The target is the transcription elongation factor GreAB from an unclassified Flavobterium: MKPIVKQTDYSIITNIIQSLPYYKKTKEVELMLEELKKAYIIPDDDIKADIIQMYSRFEVEDVDSKKTFTLSITPPEMADFKEKKISIFSPLAVGLFGYGKGMTVEWMLPGGFKKLYIKSVFLQQAVK

The starting binder is a nanobody: QVQLQESGGGLVQAGGSLRLSCAASERSISIYDMGWFRQGPGKEREFAAAISSDGDSTYYADSVKGRFTISRDNDKNTVYLQMNSLKPDDTAVYYCAALRGIVIDPDGKVSSNNYWGQGTQVTVSS

A model of the two together, with the target as the first chain:
Amino acid sequence: MKPIVKQTDYSIITNIIQSLPYYKKTKEVELMLEELKKAYIIPDDDIKADIIQMYSRFEVEDVDSKKTFTLSITPPEMADFKEKKISIFSPLAVGLFGYGKGMTVEWMLPGGFKKLYIKSVFLQQAVK
Amino acid sequence: QVQLQESGGGLVQAGGSLRLSCAASERSISIYDMGWFRQGPGKEREFAAAISSDGDSTYYADSVKGRFTISRDNDKNTVYLQMNSLKPDDTAVYYCAALRGIVIDPDGKVSSNNYWGQGTQVTVSS
């Protein structure tokens, strides 16, 4: 299964990576680049809102604990823990980006292996 | 692209020990969380052990916890699996993997993005 990424998001993410100073090119940045290289890059009009994209708001369930989290993915400079906005380069975002509602992703996070079920995805409009 | 090659498999008596090695080439494994998986006769491939990219965190399947130890040496681009107190049920092909995620679609179809080794056979006789 390959992630699905719209052209605009591909361009935004690659431009951000190219502008990062060396000390900010973490393993997550390198892993995101690998994900983008294998992704289906599609026209913006073709991508469904239930695919996790830049600025998506989504609800994910940890299958083992049954706990749910609602988060948004943003560019790194817009990340805000209090607003539940995670950077596109966070470990969780790298694992989920380009996958969608009804899919389960098994991903290694700082807290261990997690089985994460994507319950809902809403594309938010970029605000300002 | 990372290339992975396992070694150290073989025939061992129940209760014995083996140490598996996974040598990586073409690219450093320092950015990848790494794992060992196994596939027994007539069974599906199952998770056995994983280790974080920095080596600080390890994770084990219940069936091997306390008996198996995963480790890594990023300078040698190598991952290890120490297997103690081996049982006949541990007989399997053991695969090293660079972990890149497993995805289950809504129909239940499983796909893996991992980079996989070729596997090494471990046979535990009673």

The site has a helical side, where target Leu31 lies among the charged Lys27, Glu30, Glu34, Glu35 and Lys38. The nanobody's CDR1 loop rests there, while CDR3 pairs backbone to backbone with a target strand at Thr104 and Glu106. Nearby, target Trp107, Met108 and Phe113 form a hydrophobic patch.

All structures and outcomes here are computed predictions, not laboratory measurements. Residues are numbered sequentially along each chain, without an antibody numbering scheme. Substitutions are always in the binder, and each trial is compared with the parent sequence, the best design so far.

## Trial 1: CDR1 and CDR3 together

Q: What does Arg27Phe/Asp33Asn/Leu99Ile/Ile102Thr do?

A: The variant is predicted to bind better and becomes the parent sequence. In CDR3, Leu99 touched only target Phe113, whereas Ile99 also reaches Trp107 and Met108. Thr102 keeps the backbone hydrogen bond to target Glu106. In CDR1, Phe27 and Asn33 give up salt bridges to target Glu34 and Lys27, respectively. Fuller coverage of the hydrophobic patch may outweigh those losses, though the substitutions cannot be credited separately.

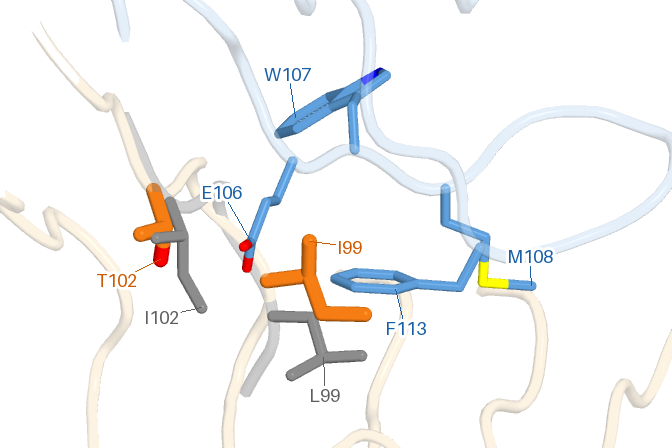
Ile102Thr and Leu99Ile beside target Glu106, Trp107, Met108 and Phe113, with old side chains gray, new ones orange and target residues blue. Throughout, dashed lines are the polar contacts of just the one model drawn; the description keeps to bonds found in a majority of the models.

## Trial 2: An isomer at 104

Q: How does Ile104Leu fare in CDR3?

A: It is predicted to bind far worse. Leucine retains the packing and backbone hydrogen bond with target Thr104, so local contacts do not explain the drop. Farther away, binder Ser53 and Tyr59 lose hydrogen bonds to target Lys27 and Gly111. Perhaps a beta-branched side chain, which forks next to the backbone and favors strands, holds CDR3 in a better shape.

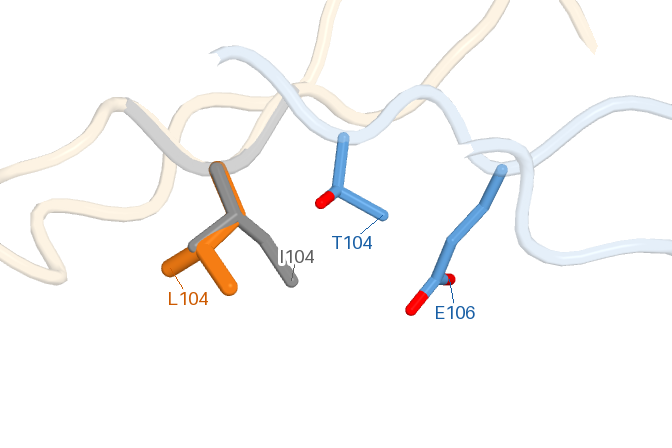
Ile104Leu with target Thr104 and Glu106.

## Trial 3: Along the target strand

Q: What comes of Asn33Leu/Thr102Arg/Val103Tyr/Asn113Met?

A: Predicted binding is much worse, and the nanobody cannot be placed reliably. In the parent sequence, Val103 lies against target Tyr99 and Met103, and Asn113 hydrogen-bonds to target Met1 and Tyr99. Tyrosine may crowd the valine's space, and methionine is a poor stand-in for an amide, but any of the substitutions could contribute.

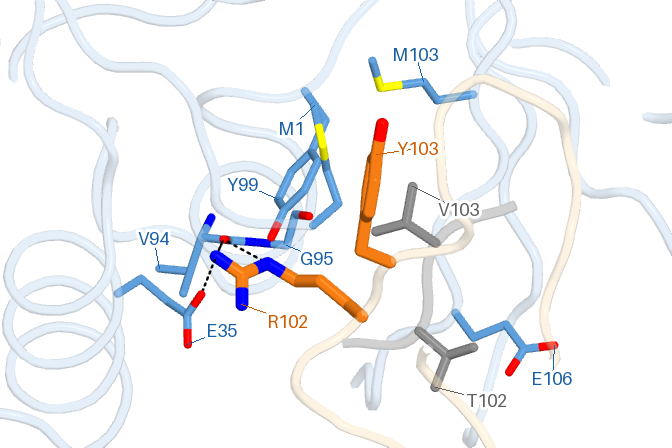
Thr102Arg and Val103Tyr among target residues including Tyr99, Met103 and Glu106.

## Trial 4: Leucine and tyrosine

Q: What happens with Ser53Leu/Ile99Tyr, in CDR2 and CDR3?

A: This pair is predicted to bind far worse, with no dependable binding geometry. Ser53 had made a backbone hydrogen bond with target Lys27, and Ile99 had nestled against the hydrophobic patch. A tyrosine ring may be too large there, although its effect is not separated from the leucine's.

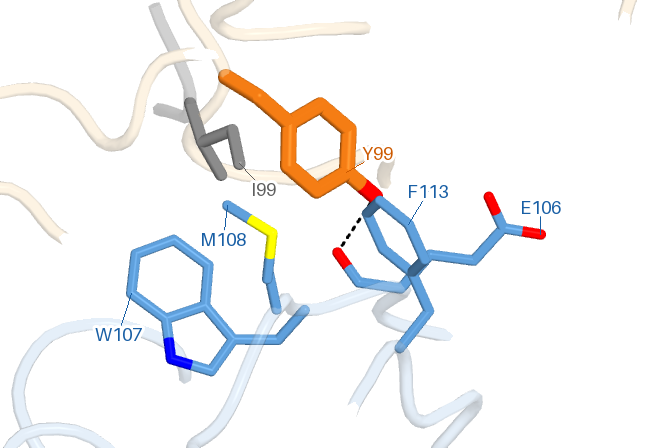
Ile99Tyr beside target Glu106, Trp107, Met108 and Phe113.

## Trial 5: Revisiting 102

Q: Does Thr102Ile, which restores the original residue, change anything?

A: Predicted binding is about the same, so Thr102 stays. Either residue lies against target Glu106 and bonds to it through the backbone, which probably explains the tolerance. This also suggests that the gain in trial 1 comes from among the other substitutions.

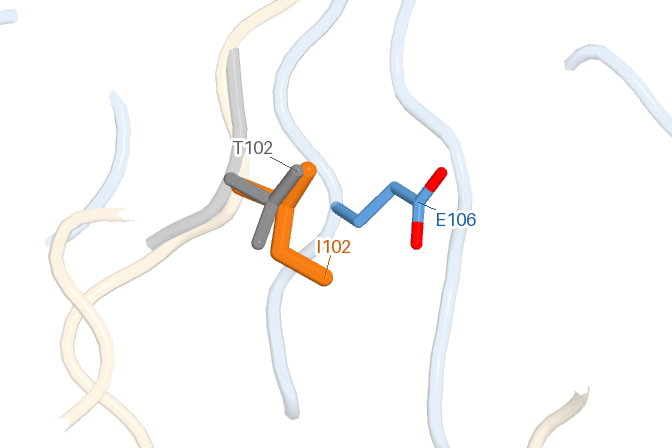
Thr102Ile next to target Glu106.

## Trial 6: CDR1 and CDR2 together

Q: How does Ile31Phe/Ser53Asn/Asp54Thr/Tyr59Gly compare?

A: It is predicted to bind far worse, and its placement is uncertain. Ile31 had rested on target Glu30, Leu31 and Glu34, while Tyr59 covered target Met108, Gly111 and Gly112. Glycine removes that aromatic cover, and phenylalanine adds bulk against the helix. Either could be costly, as could the other changes.

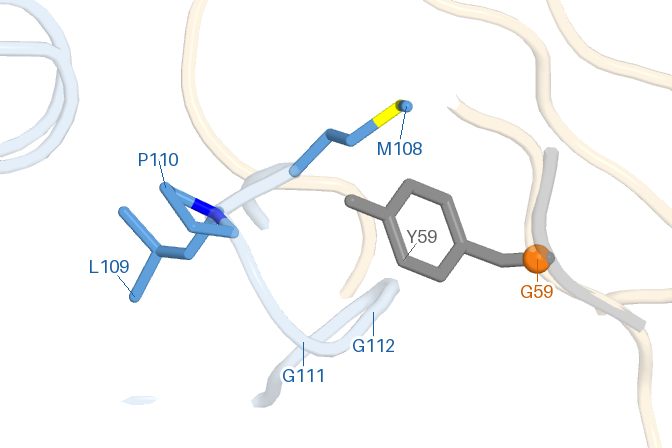
Tyr59Gly, laid onto the parent sequence's pose, beside target Met108 through Gly112.

## Trial 7: A side chain at 101

Q: What is the effect of Gly101Ile in CDR3?

A: The variant is predicted to bind about as well, and Gly101 is retained. Glycine only grazes target Glu106 and Trp107, while isoleucine settles against target Gly95, Tyr99 and Trp107. Meanwhile, binder Ser111 loses its hydrogen bond to target Met1. There seems to be room here, but filling it brings no net gain.

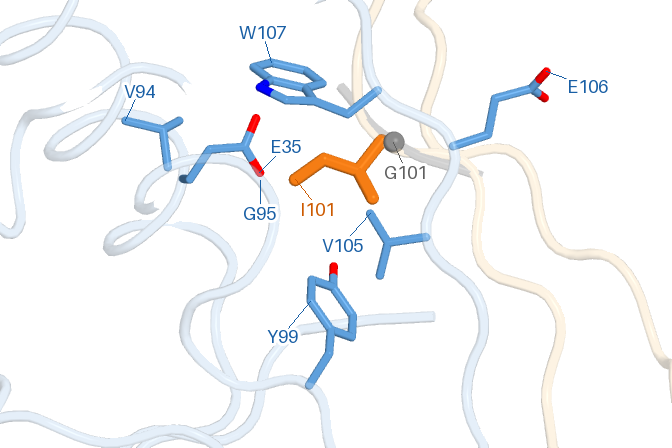
Gly101Ile among target residues including Gly95, Tyr99 and Trp107.

## Trial 8: A charge at 31

Q: What does Ile31Asp do in CDR1?

A: Predicted binding is far worse, and no convincing complex emerges. Isoleucine had fitted against target Leu31, between Glu30 and Glu34. Aspartate likely sacrifices that hydrophobic contact and is repelled by the glutamates as well.

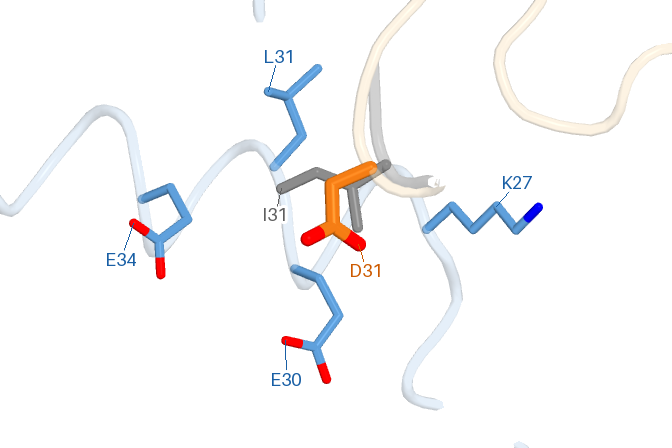
Ile31Asp, overlaid on the parent sequence's pose, with target Lys27, Glu30, Leu31 and Glu34.

## Trial 9: All three loops

Q: Where does Ser30Met/Ser53Asn/Arg100Lys/Gly101Ile lead?

A: The combination is predicted to bind worse. Met30 loses serine's backbone hydrogen bond to target Lys27, while Asn53 keeps its own. Lys100 preserves the salt bridge to target Glu35 but not arginine's packing against Lys38. Since Gly101Ile alone is neutral, the cost probably lies in the other substitutions or their combination.

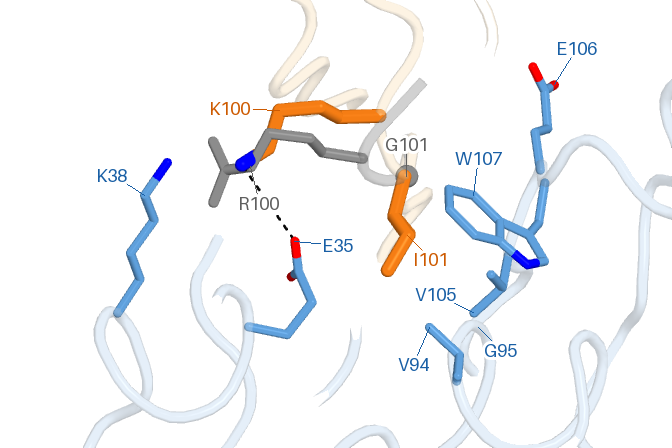
Gly101Ile and Arg100Lys with target residues including Glu35, Lys38 and Trp107.

## Trial 10: One ring added, one removed

Q: What about Ile31Trp/Tyr59Leu?

A: The design is predicted to bind much worse and has no trustworthy pose. Tryptophan may not fit isoleucine's place on the target helix, and leucine lacks the hydroxyl that lets Tyr59 bond to the backbone of target Gly111. The trial does not distinguish these explanations.

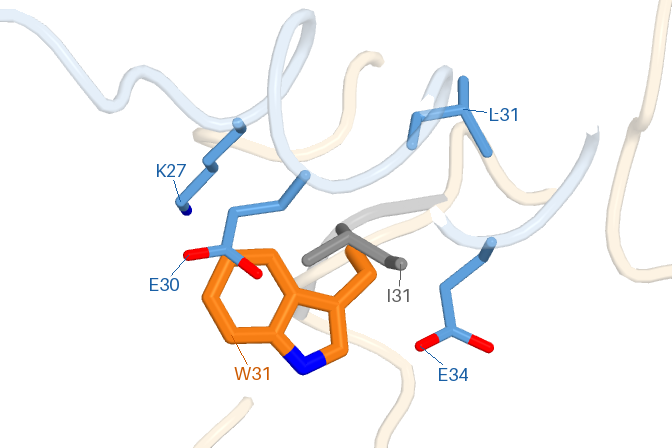
Ile31Trp, placed on the parent sequence's pose, near target Lys27, Glu30, Leu31 and Glu34.

## Trial 11: Neighbors in CDR3

Q: How does Ile104Val/Asp105Asn turn out?

A: It is predicted to bind better, and both substitutions enter the parent sequence. Val104 keeps the backbone hydrogen bond to target Thr104 but loses the packing. Asn105, like aspartate, only brushes target Met1, Gly102 and Met103. Elsewhere, binder Tyr59 shifts its hydrogen bond from target Gly111 to Pro110 and leans on that proline. These contacts do not clearly explain the gain. Valine preserves beta-branching and asparagine removes a charge, but neither is tested alone.

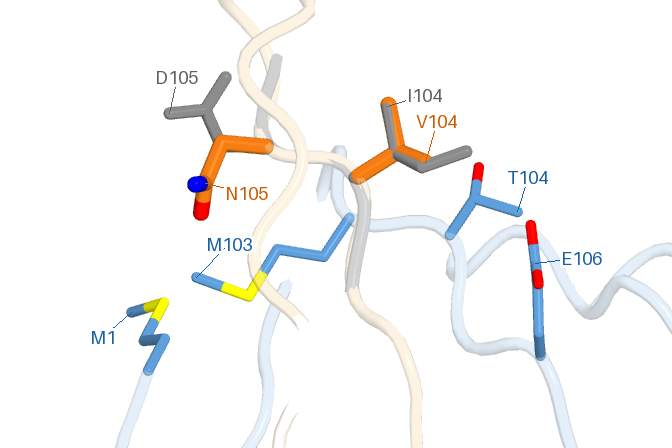
Ile104Val and Asp105Asn beside target Met1, Met103, Thr104 and Glu106.

## Trial 12: A ring at 50

Q: What follows from Ala50Phe in CDR2?

A: The nanobody is predicted to bind far worse and finds no reliable position. Alanine's methyl group already touches target Met108, so there is probably no room for a ring, however well its chemistry suits methionine.

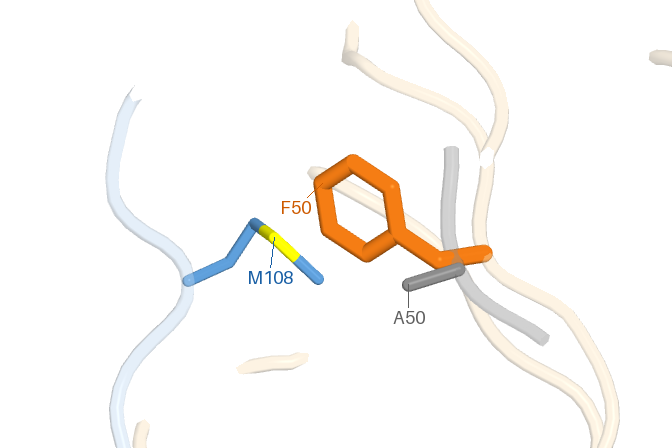
Ala50Phe next to target Met108.

## Trial 13: Across the interface

Q: What is the result of Ile31Val/Ser52Thr/Pro106Leu/Ser111Ala?

A: Much worse binding is predicted, with the complex left uncertain. Valine shortens the side chain facing target Leu31, and threonine adds bulk near target Met108. The design also loses the rigid proline against target Gly102 and the serine hydroxyl beside target Met1. Modest disturbances may add up, or one may dominate.

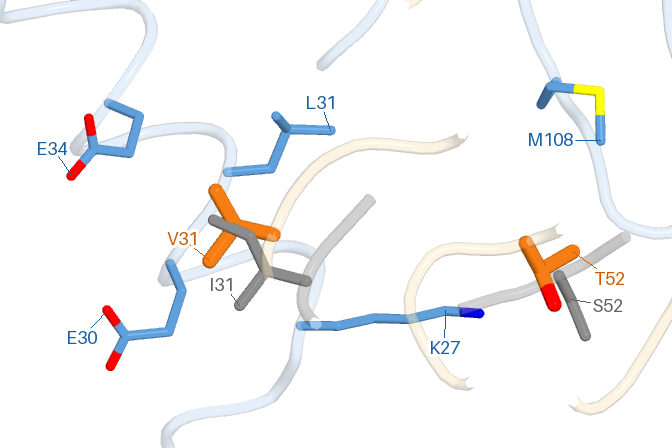
Ile31Val and Ser52Thr with target Lys27, Glu30, Leu31, Glu34 and Met108.

## Trial 14: Leucine for isoleucine

Q: How does Ile31Leu/Ile99Leu affect the design?

A: It is predicted to bind far worse. Leu31 still meets target Glu30 and Leu31, and adds Lys27. Leu99 keeps target Phe113 but loses Trp107 and Met108, and binder Phe37 slips off Phe113. This mirrors trial 1 and suggests that side-chain shape at 99 matters, though position 31 may share the cost.

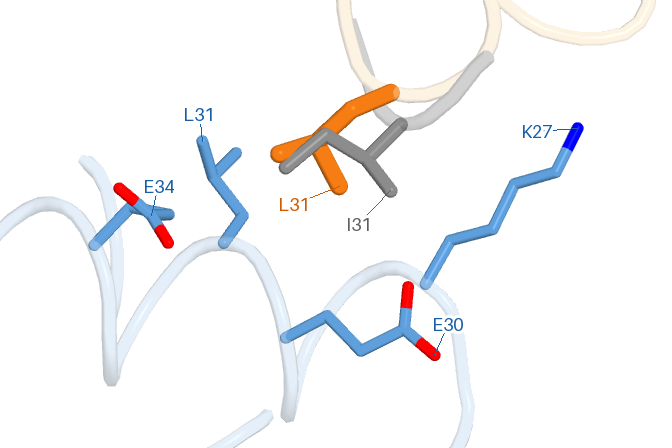
Ile31Leu against target Lys27, Glu30, Leu31 and Glu34.

## Trial 15: A ring at 53

Q: What does Ser53Tyr do in CDR2?

A: The variant is predicted to bind worse. In this parent sequence, serine hardly reaches target Lys27, whereas tyrosine lies against it. The added contact does not account for the decline, though a large ring might be awkward for the loop to accommodate.

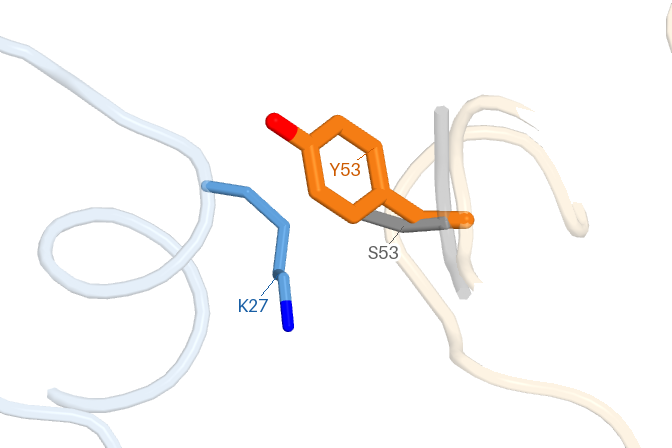
Ser53Tyr beside target Lys27.

## Trial 16: CDR2 and the end of CDR3

Q: How does Ala50Met/Ser52Leu/Ser53Asn/Tyr115Met fare?

A: Predicted binding is far worse, without a credible bound arrangement. Larger residues at 50 and 52 may crowd target Met108, consistent with Ala50Phe. Replacing Tyr115 also removes the side chain that hydrogen-bonded to target Lys38, so the cause remains open.

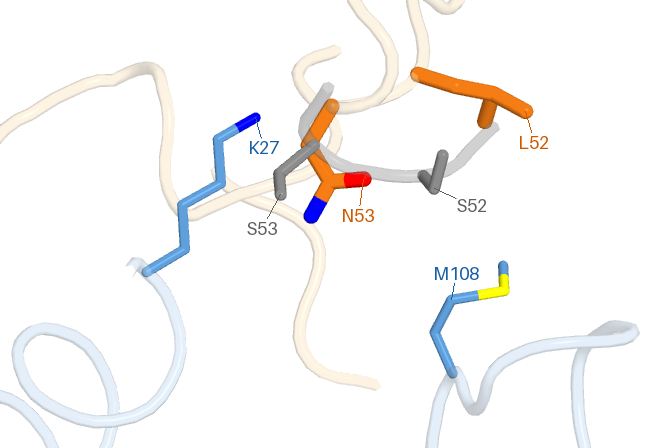
Ser53Asn and Ser52Leu near target Lys27 and Met108.

## Trial 17: A charge at 30

Q: What happens with Ser30Arg in CDR1?

A: It is predicted to bind better and is carried forward. Ser30 has no consistent target contact in this parent sequence, while arginine reaches target Glu30 and forms a salt bridge. The likely benefit is that an idle position now complements the acidic face of the helix.

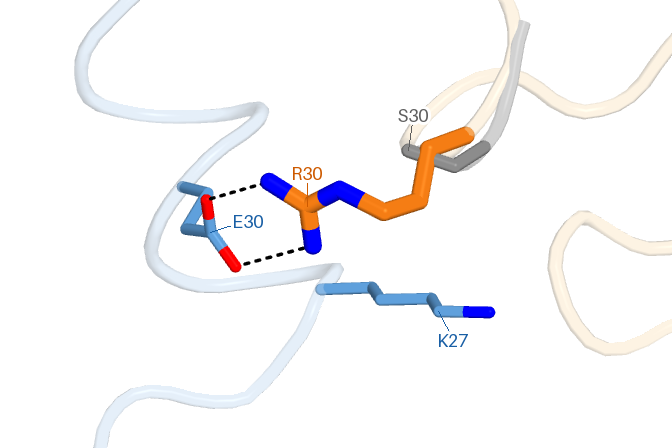
Ser30Arg with target Lys27 and Glu30.

## What this target wants

The best design carries Arg27Phe/Ser30Arg/Asp33Asn/Leu99Ile/Ile102Thr/Ile104Val/Asp105Asn. It is predicted to bind far better than the starting nanobody, with a confidently modelled interface.

Its sequence is: QVQLQESGGGLVQAGGSLRLSCAASEFSIRIYNMGWFRQGPGKEREFAAAISSDGDSTYYADSVKGRFTISRDNDKNTVYLQMNSLKPDDTAVYYCAAIRGTVVNPDGKVSSNNYWGQGTQVTVSS

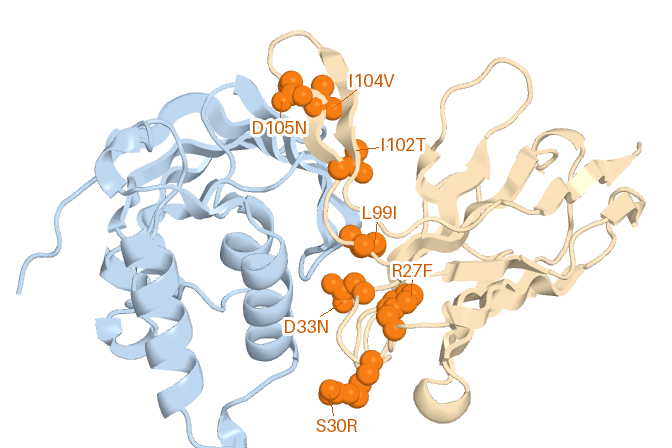
The final complex, with the target pale blue, the binder pale orange and side chains that differ from the start as orange spheres.

On the target helix, the predictions favor binder Ile31 against target Leu31, with positive charges to meet the glutamates: Arg30 for target Glu30 and Arg100 for target Glu35. Avoid a negative charge at binder position 31. Other replacements there also fare poorly, though always alongside further substitutions.

At the hydrophobic patch, they favor binder Ile99 spanning target Trp107, Met108 and Phe113, supported by framework Phe37 and Phe47. Binder position 50 appears to need a small side chain, while Tyr59 supplies a ring and a hydroxyl for the adjoining target loop.

Along the target strand, they favor backbone pairing through binder positions 102 and 104. Threonine or isoleucine serves at 102, while 104 appears to prefer beta-branched valine or isoleucine over leucine. Finally, avoid adding bulk merely to gain contact: predicted binding is unchanged with isoleucine at 101, worse with tyrosine at 53 and far worse with phenylalanine at 50.